Engineer: An arginine on a strand at the target's far end stands out, meeting both a strand and a helix of the minibinder. The target is a putative quinol monooxygenase from Actinoplanes.

Target: MTSTTDATGQILLILTYTLGEQDRETFERIAGAHAAAADTYPGCIRFDLGRDVLHPGRYQLVEQWQNTADLEAHGESEAFHRTMAALKQCPTLQVKRDRYEIA

Starting binder: SIRPASSYTESLAPSTAGAEELEKKYEALLRYLEENPERETSNVRDMVIYFRALLDAGFLNAALAVYEAILEDLKQ

Co-folded model of the target and the binder:
Amino acid sequence: MTSTTDATGQILLILTYTLGEQDRETFERIAGAHAAAADTYPGCIRFDLGRDVLHPGRYQLVEQWQNTADLEAHGESEAFHRTMAALKQCPTLQVKRDRYEIA
Amino acid sequence: SIRPASSYTESLAPSTAGAEELEKKYEALLRYLEENPERETSNVRDMVIYFRALLDAGFLNAALAVYEAILEDLKQ
Repeated sequence: MTSTTDATGQILLILTYTLGEQDRETFERIAGAHAAAADTYPGCIRFDLGRDVLHPGRYQLVEQWQNTADLEAHGESEAFHRTMAALKQCPTLQVKRDRYEIA
Repeated sequence: SIRPASSYTESLAPSTAGAEELEKKYEALLRYLEENPERETSNVRDMVIYFRALLDAGFLNAALAVYEAILEDLKQ
């Protein structure tokens, strides 16, 4: 059963990024700008990018979305595609993407 | 409750190898889902959108990994 604030239908994404030393500053600039603009993404409830203090070069991004339609629209957006294209500047980047659905 | 829907890992290092083949896989996948709409869950749609974004950005190894995850989901 959902919480007292009904979150049914919301999507939670946890992305774990790992970068070699030479790409960390560039990654933080690119991914940080994407996260900083999150108040402009319709349906975005949470978009938190954090640096793992115990593992240099590891970062987590926590996204939470009101519904699947809004997340899908973001994945098709120019903002997301520009960010993906810019991440080509970070050839050491590895990404783990975990998706959860709130029922 | 919170349900896991998908989990996958891949390098985003760029590659041009197999781009045409992956485009054909994308088109075939879309055709399959048009013919089998009951199979296009929200999780499958999410992965298809991500597959497209990775292809557009030229992350071909990552795109292939996502494609394989889609096929695994469709076996269920």

Analyst: That is target R99. All structures and outcomes here are computed, not measured. The binder's first strand pairs with the target's strand from V95 to A103, while its second helix lies against the target's helical stretch from T68 to K88. Each trial edits the template, the best binder so far.

Engineer: What does D46N, in the second helix, do?

Analyst: It is predicted to be strongly deleterious. Binder D46 forms salt bridges with target R97 and R99. Asparagine still rests against R99 and hydrogen-bonds to R97, but both bridges vanish, so this arginine pair probably needs a negative partner.

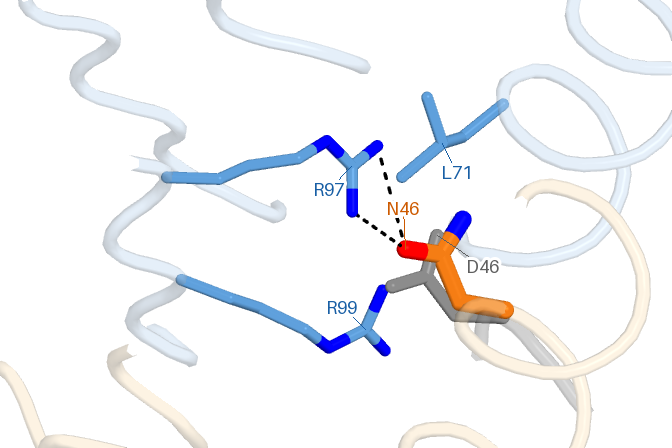
D46N near target L71, R97 and R99, with the old side chain gray, the new one orange and target residues blue. Each close-up shows one of several predicted models, with close polar atoms joined by dashes; the text goes by what most predictions agree on, which may be fewer bonds.

Engineer: And R3K and P4K in the strand, with F51M in the second helix?

Analyst: Together they are predicted to be beneficial, and all three enter the template. Binder K3 keeps the backbone bond to target E101. K4 retains proline's contact with target Y100 and adds a salt bridge to D98, though near the like-charged K96. Neither residue at binder position 51 steadily contacts the target. No single edit can take the credit.

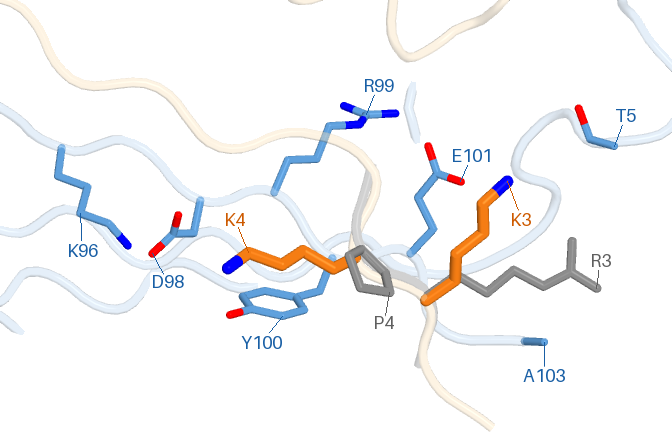
R3K and P4K with target K96, D98, Y100, E101 and A103.

Engineer: What about S1H, Y8D and E38V?

Analyst: The set is predicted to be strongly deleterious, leaving no reliable placement for the binder. Binder Y8 lay against target R97 and hydrogen-bonded to it, S1 paired with target A103, and loop residue E38 had no lasting contact. Losing the aromatic ring is a plausible cause, but an unproven one.

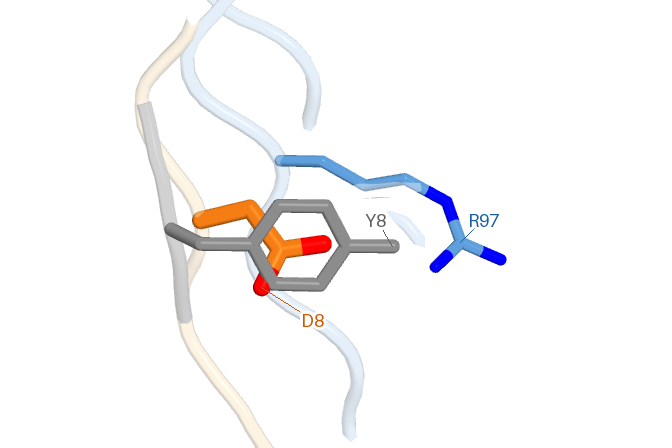
Y8D with target R97.

Engineer: How do A5F, N43R and R45A fare?

Analyst: They are predicted to be strongly deleterious. Binder F5 keeps the backbone bond to target R99 but loses alanine's snug contact with it. R43 brings positive charge near that arginine, and A45 gives up the salt bridge to target E72. Any of these could contribute.

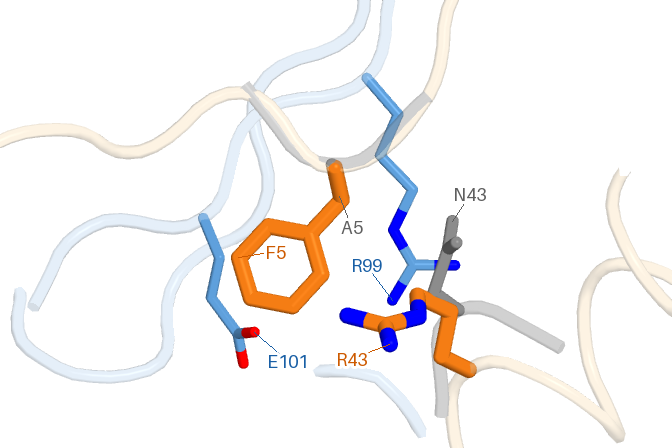
A5F and N43R with target R99 and E101.

Engineer: Next are S7K, S11L and I49D.

Analyst: This combination is predicted to be strongly deleterious, and the binder's position becomes uncertain. Binder S7 hydrogen-bonded to target D98, S11 only grazed L93 and Q94, and I49 nestled against E72, G75 and E76. Aspartate beside two glutamates may be repelled, although that edit is not isolated.

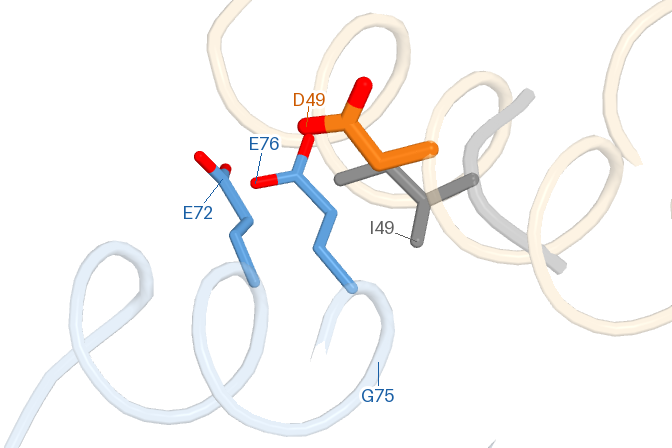
I49D, laid onto the earlier design's pose, with target E72, G75 and E76.

Engineer: What happens with A5S, E38A and I49L?

Analyst: These too are predicted to be strongly deleterious. Binder S5 adds hydrogen bonds to target R99 but loses alanine's close fit against it. L49 touches target E72 and E76 but no longer G75, and position 38 still makes no steady contact. Shape may matter more here than extra hydrogen bonds.

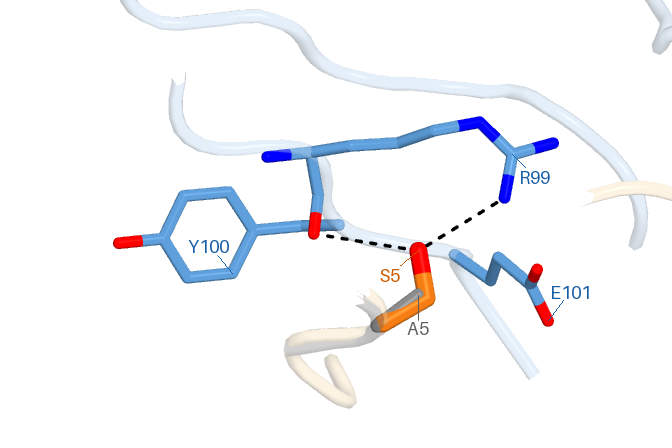
A5S with target R99, Y100 and E101.

Engineer: And L60A, in the third helix?

Analyst: It is predicted to be beneficial and joins the template. Neither side chain holds a contact with the target. Elsewhere, binder P14 gains contact with target K88, while binder L54 and A57 lose links to M84 and K88 respectively. These shifts do not clearly explain the gain.

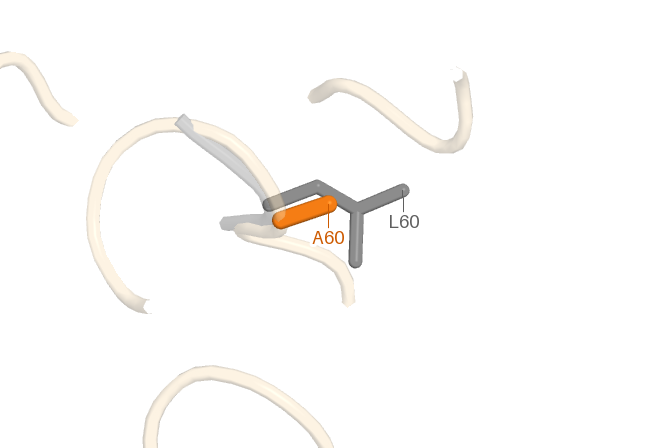
L60A, with no target residue close enough to be drawn.

Engineer: What of S1A, K3Q and P14S?

Analyst: The trio is predicted to be deleterious. Binder positions 1 and 3 keep their backbone bonds to target A103 and E101. In the loop after the strand, serine loses proline's contacts with target K88 and P91, making P14S a suspect. Binder S42 also loses its hydrogen bonds to target D6.

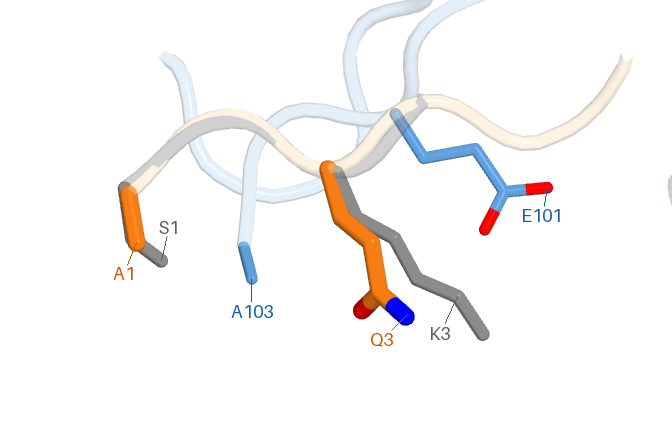
K3Q and S1A with target E101 and A103.

Engineer: How about S1G alone?

Analyst: That is predicted to be neutral, so the template stays. Glycine makes the same backbone bond to target A103, which needs no side chain.

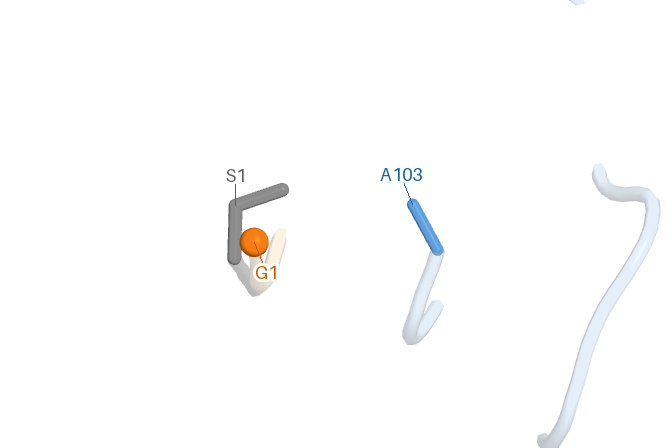
S1G with target A103.

Engineer: Then E40A, D46N and F59R?

Analyst: As a group they are predicted to be strongly deleterious. Binder N46 loses both arginine salt bridges and touches target L71 instead. R59 hydrogen-bonds to the backbone of target M84 but gives up phenylalanine's nonpolar contacts with M84 and L87. Binder position 40 has no stable contact either way. D46N was costly alone and could account for much of this.

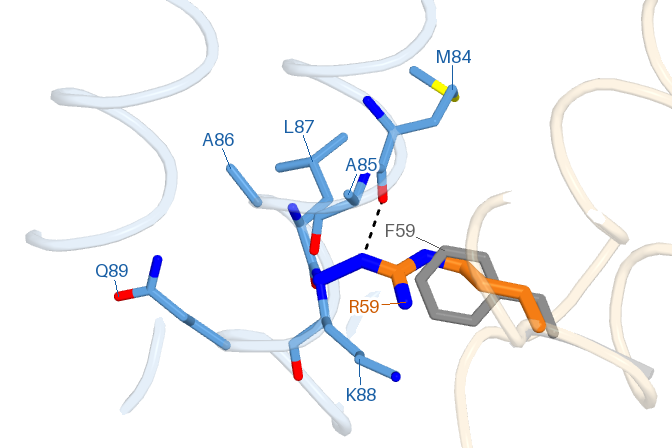
F59R with target M84, L87 and K88.

Engineer: What does K4P, restoring the starting residue, do?

Analyst: The reversion is predicted to be neutral, and K4 stays. Proline keeps the contact with target Y100, dropping both the salt bridge to D98 and the like-charge approach to K96. Those may offset each other, or both may matter little.

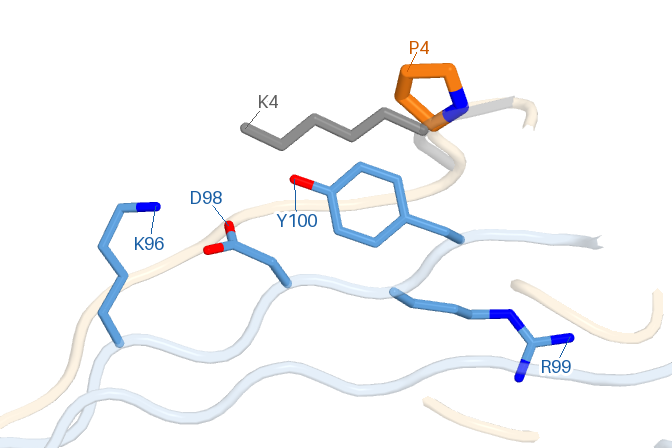
K4P with target K96, D98 and Y100.

Engineer: And S1T?

Analyst: It is predicted to be neutral and is not kept. Threonine pairs with target A103 just as serine and glycine do, again suggesting that the backbone does the work.

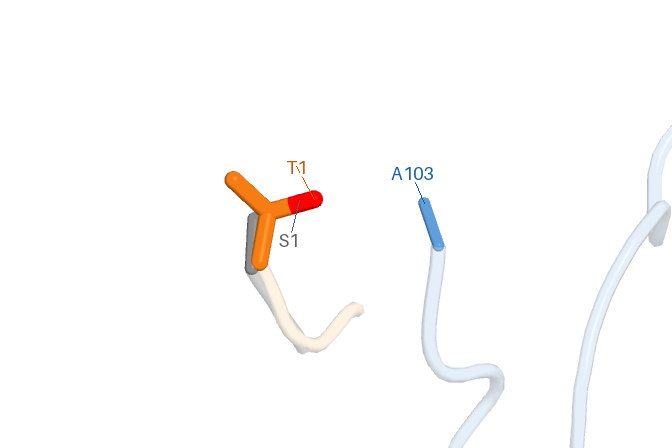
S1T with target A103.

Engineer: What about S7K, Y50H and F59Y?

Analyst: Together these are predicted to be strongly deleterious. Binder K7 loses serine's hydrogen bond to target D98 and sits near the positive K96, while binder K4 loses its bridge to D98. H50 only brushes target F80 and R97, which tyrosine lay against. Y59 loses target L87 but hydrogen-bonds to the backbone of M84 and K88. The damage cannot be pinned on one edit.

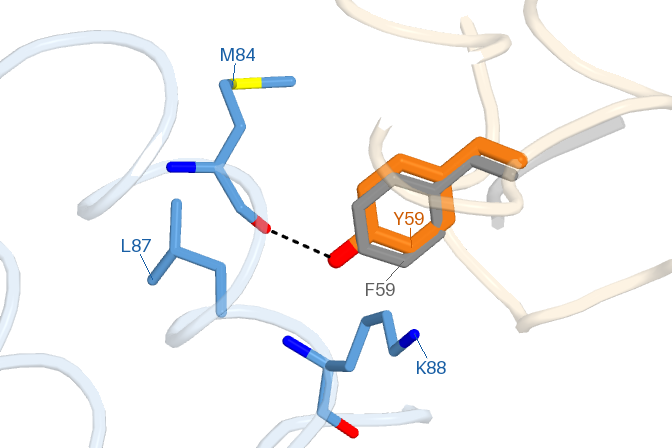
F59Y with target M84, L87 and K88.

Engineer: How does the reversion K3R fare?

Analyst: It is predicted to be neutral, so K3 remains. Both residues make the backbone bond to target E101. With neither K3R nor K4P mattering alone, F51M may have contributed to the earlier gain, but it is never tried by itself.

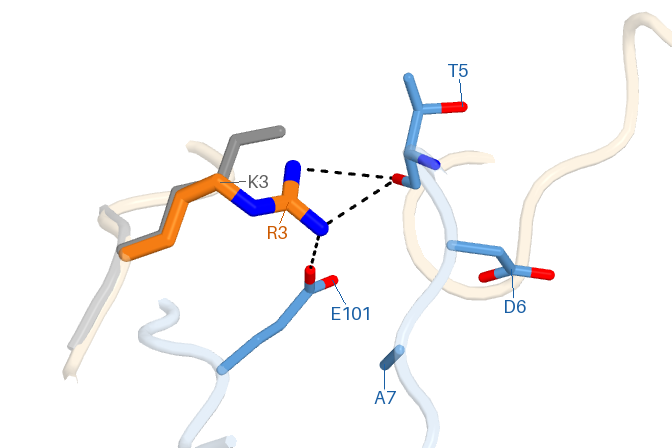
K3R with target T5, D6, A7 and E101.

Engineer: And P14Q, in the loop?

Analyst: This edit is predicted to be deleterious. Glutamine loses target P91 and scarcely reaches K88, and binder S42 again lets go of target D6. Both replacements of P14 come with losses, suggesting that its ring supplies a useful fit or stiffens the loop.

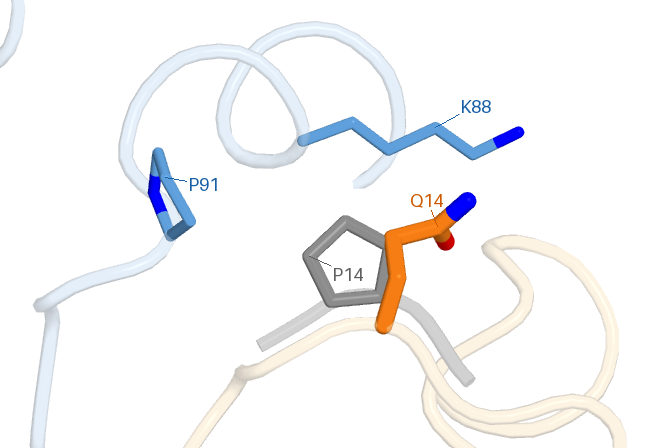
P14Q with target K88 and P91.

Engineer: What does E10F, in the strand, do?

Analyst: It is predicted to be beneficial and becomes part of the template. Like glutamate, phenylalanine pairs with the backbone of target V95 and lies against that residue, but a nonpolar ring probably suits valine better. Binder L54 also regains target M84, and A57 its hydrogen bond to K88.

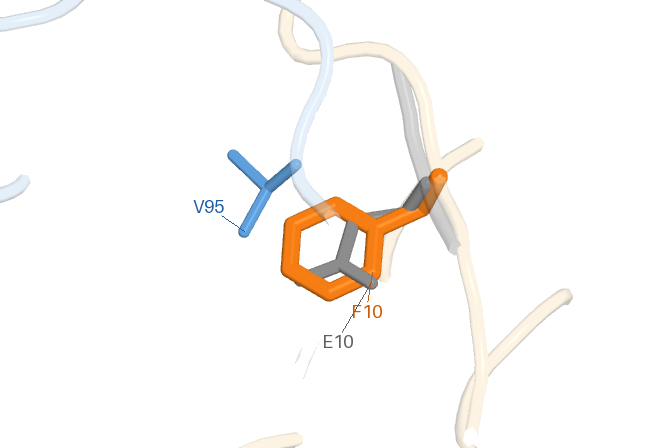
E10F with target V95.

Engineer: What about A53S, in the second helix?

Analyst: The change is predicted to be neutral and is not adopted. Serine trades alanine's contacts with target F80 and H81 for a hydrogen bond to the backbone of G75, apparently an even exchange.

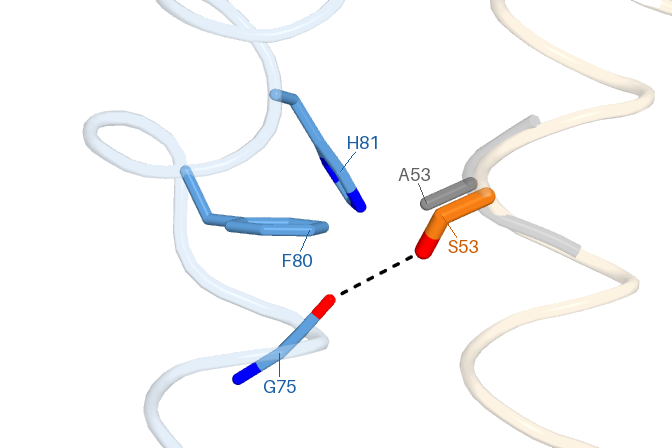
A53S with target G75, F80 and H81.

Engineer: And F59Y by itself?

Analyst: Alone it is predicted to be neutral, so F59 stays. Tyrosine still rests on target M84 and K88 and hydrogen-bonds to their backbone, but loses L87. Although the template has since changed, this points toward S7K or Y50H as the trouble in that earlier trio.

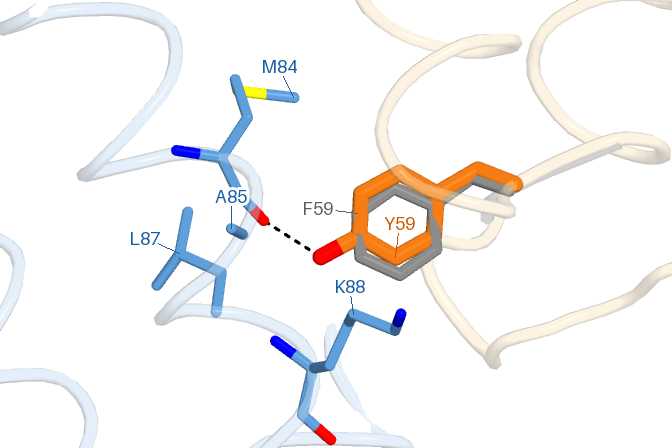
F59Y with target M84, A85, L87 and K88.

Engineer: How about D56K, in the second helix?

Analyst: It is predicted to be neutral, leaving the template as it is. Aspartate leans on target H81, whereas lysine hardly meets it. Tolerance of a reversed charge suggests that this contact contributes little.

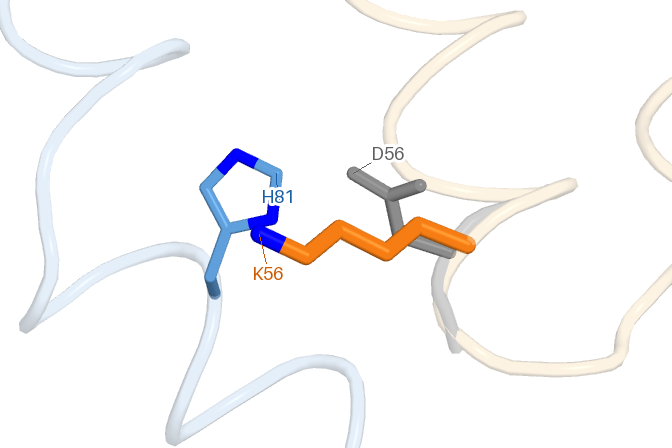
D56K with target H81.

Engineer: Which design is best overall?

Analyst: The one carrying R3K, P4K, E10F, F51M and L60A. It is predicted to be far better than the start, with a confidently modelled interface.

Final binder: SIKKASSYTFSLAPSTAGAEELEKKYEALLRYLEENPERETSNVRDMVIYMRALLDAGFANAALAVYEAILEDLKQ

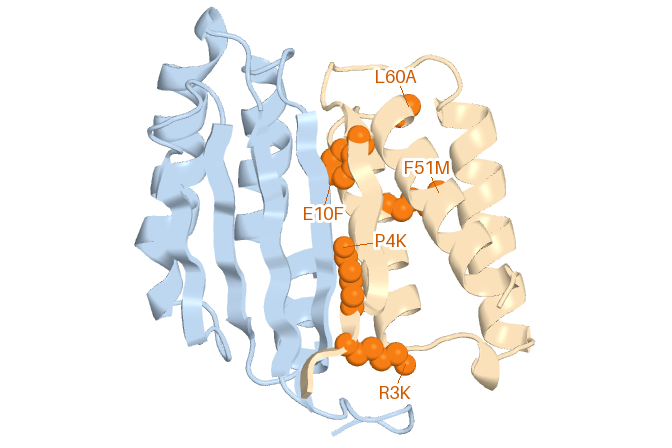
The whole final complex, with the target pale blue, the binder pale orange and side chains that differ from the start as orange spheres.

Engineer: So what does this target want from a binder?

Analyst: The predictions favor a strand paired along target V95 to A103, with a helix alongside. The clearest needs, from single edits, are a negative side chain at binder position 46 facing target R97 and R99, proline at 14 against K88 and P91, and phenylalanine over glutamate at 10, beside V95. Alanine is favored over leucine at binder position 60, for unclear reasons.

Combined edits suggest, less firmly, keeping binder A5 small and nonpolar by target R99, S7 small and polar by D98, R45 positive by E72, and I49 nonpolar and branched over G75. They also favor binder Y8 and Y50 against target R97, and an aromatic ring at 59 by M84 and K88. Binder positions 1, 3, 4, 53 and 56 tolerate the single edits tried. The predictions argue against neutralizing D46 or replacing P14 and, more tentatively, against bringing positive charge toward the target's arginines or negative charge between its E72 and E76.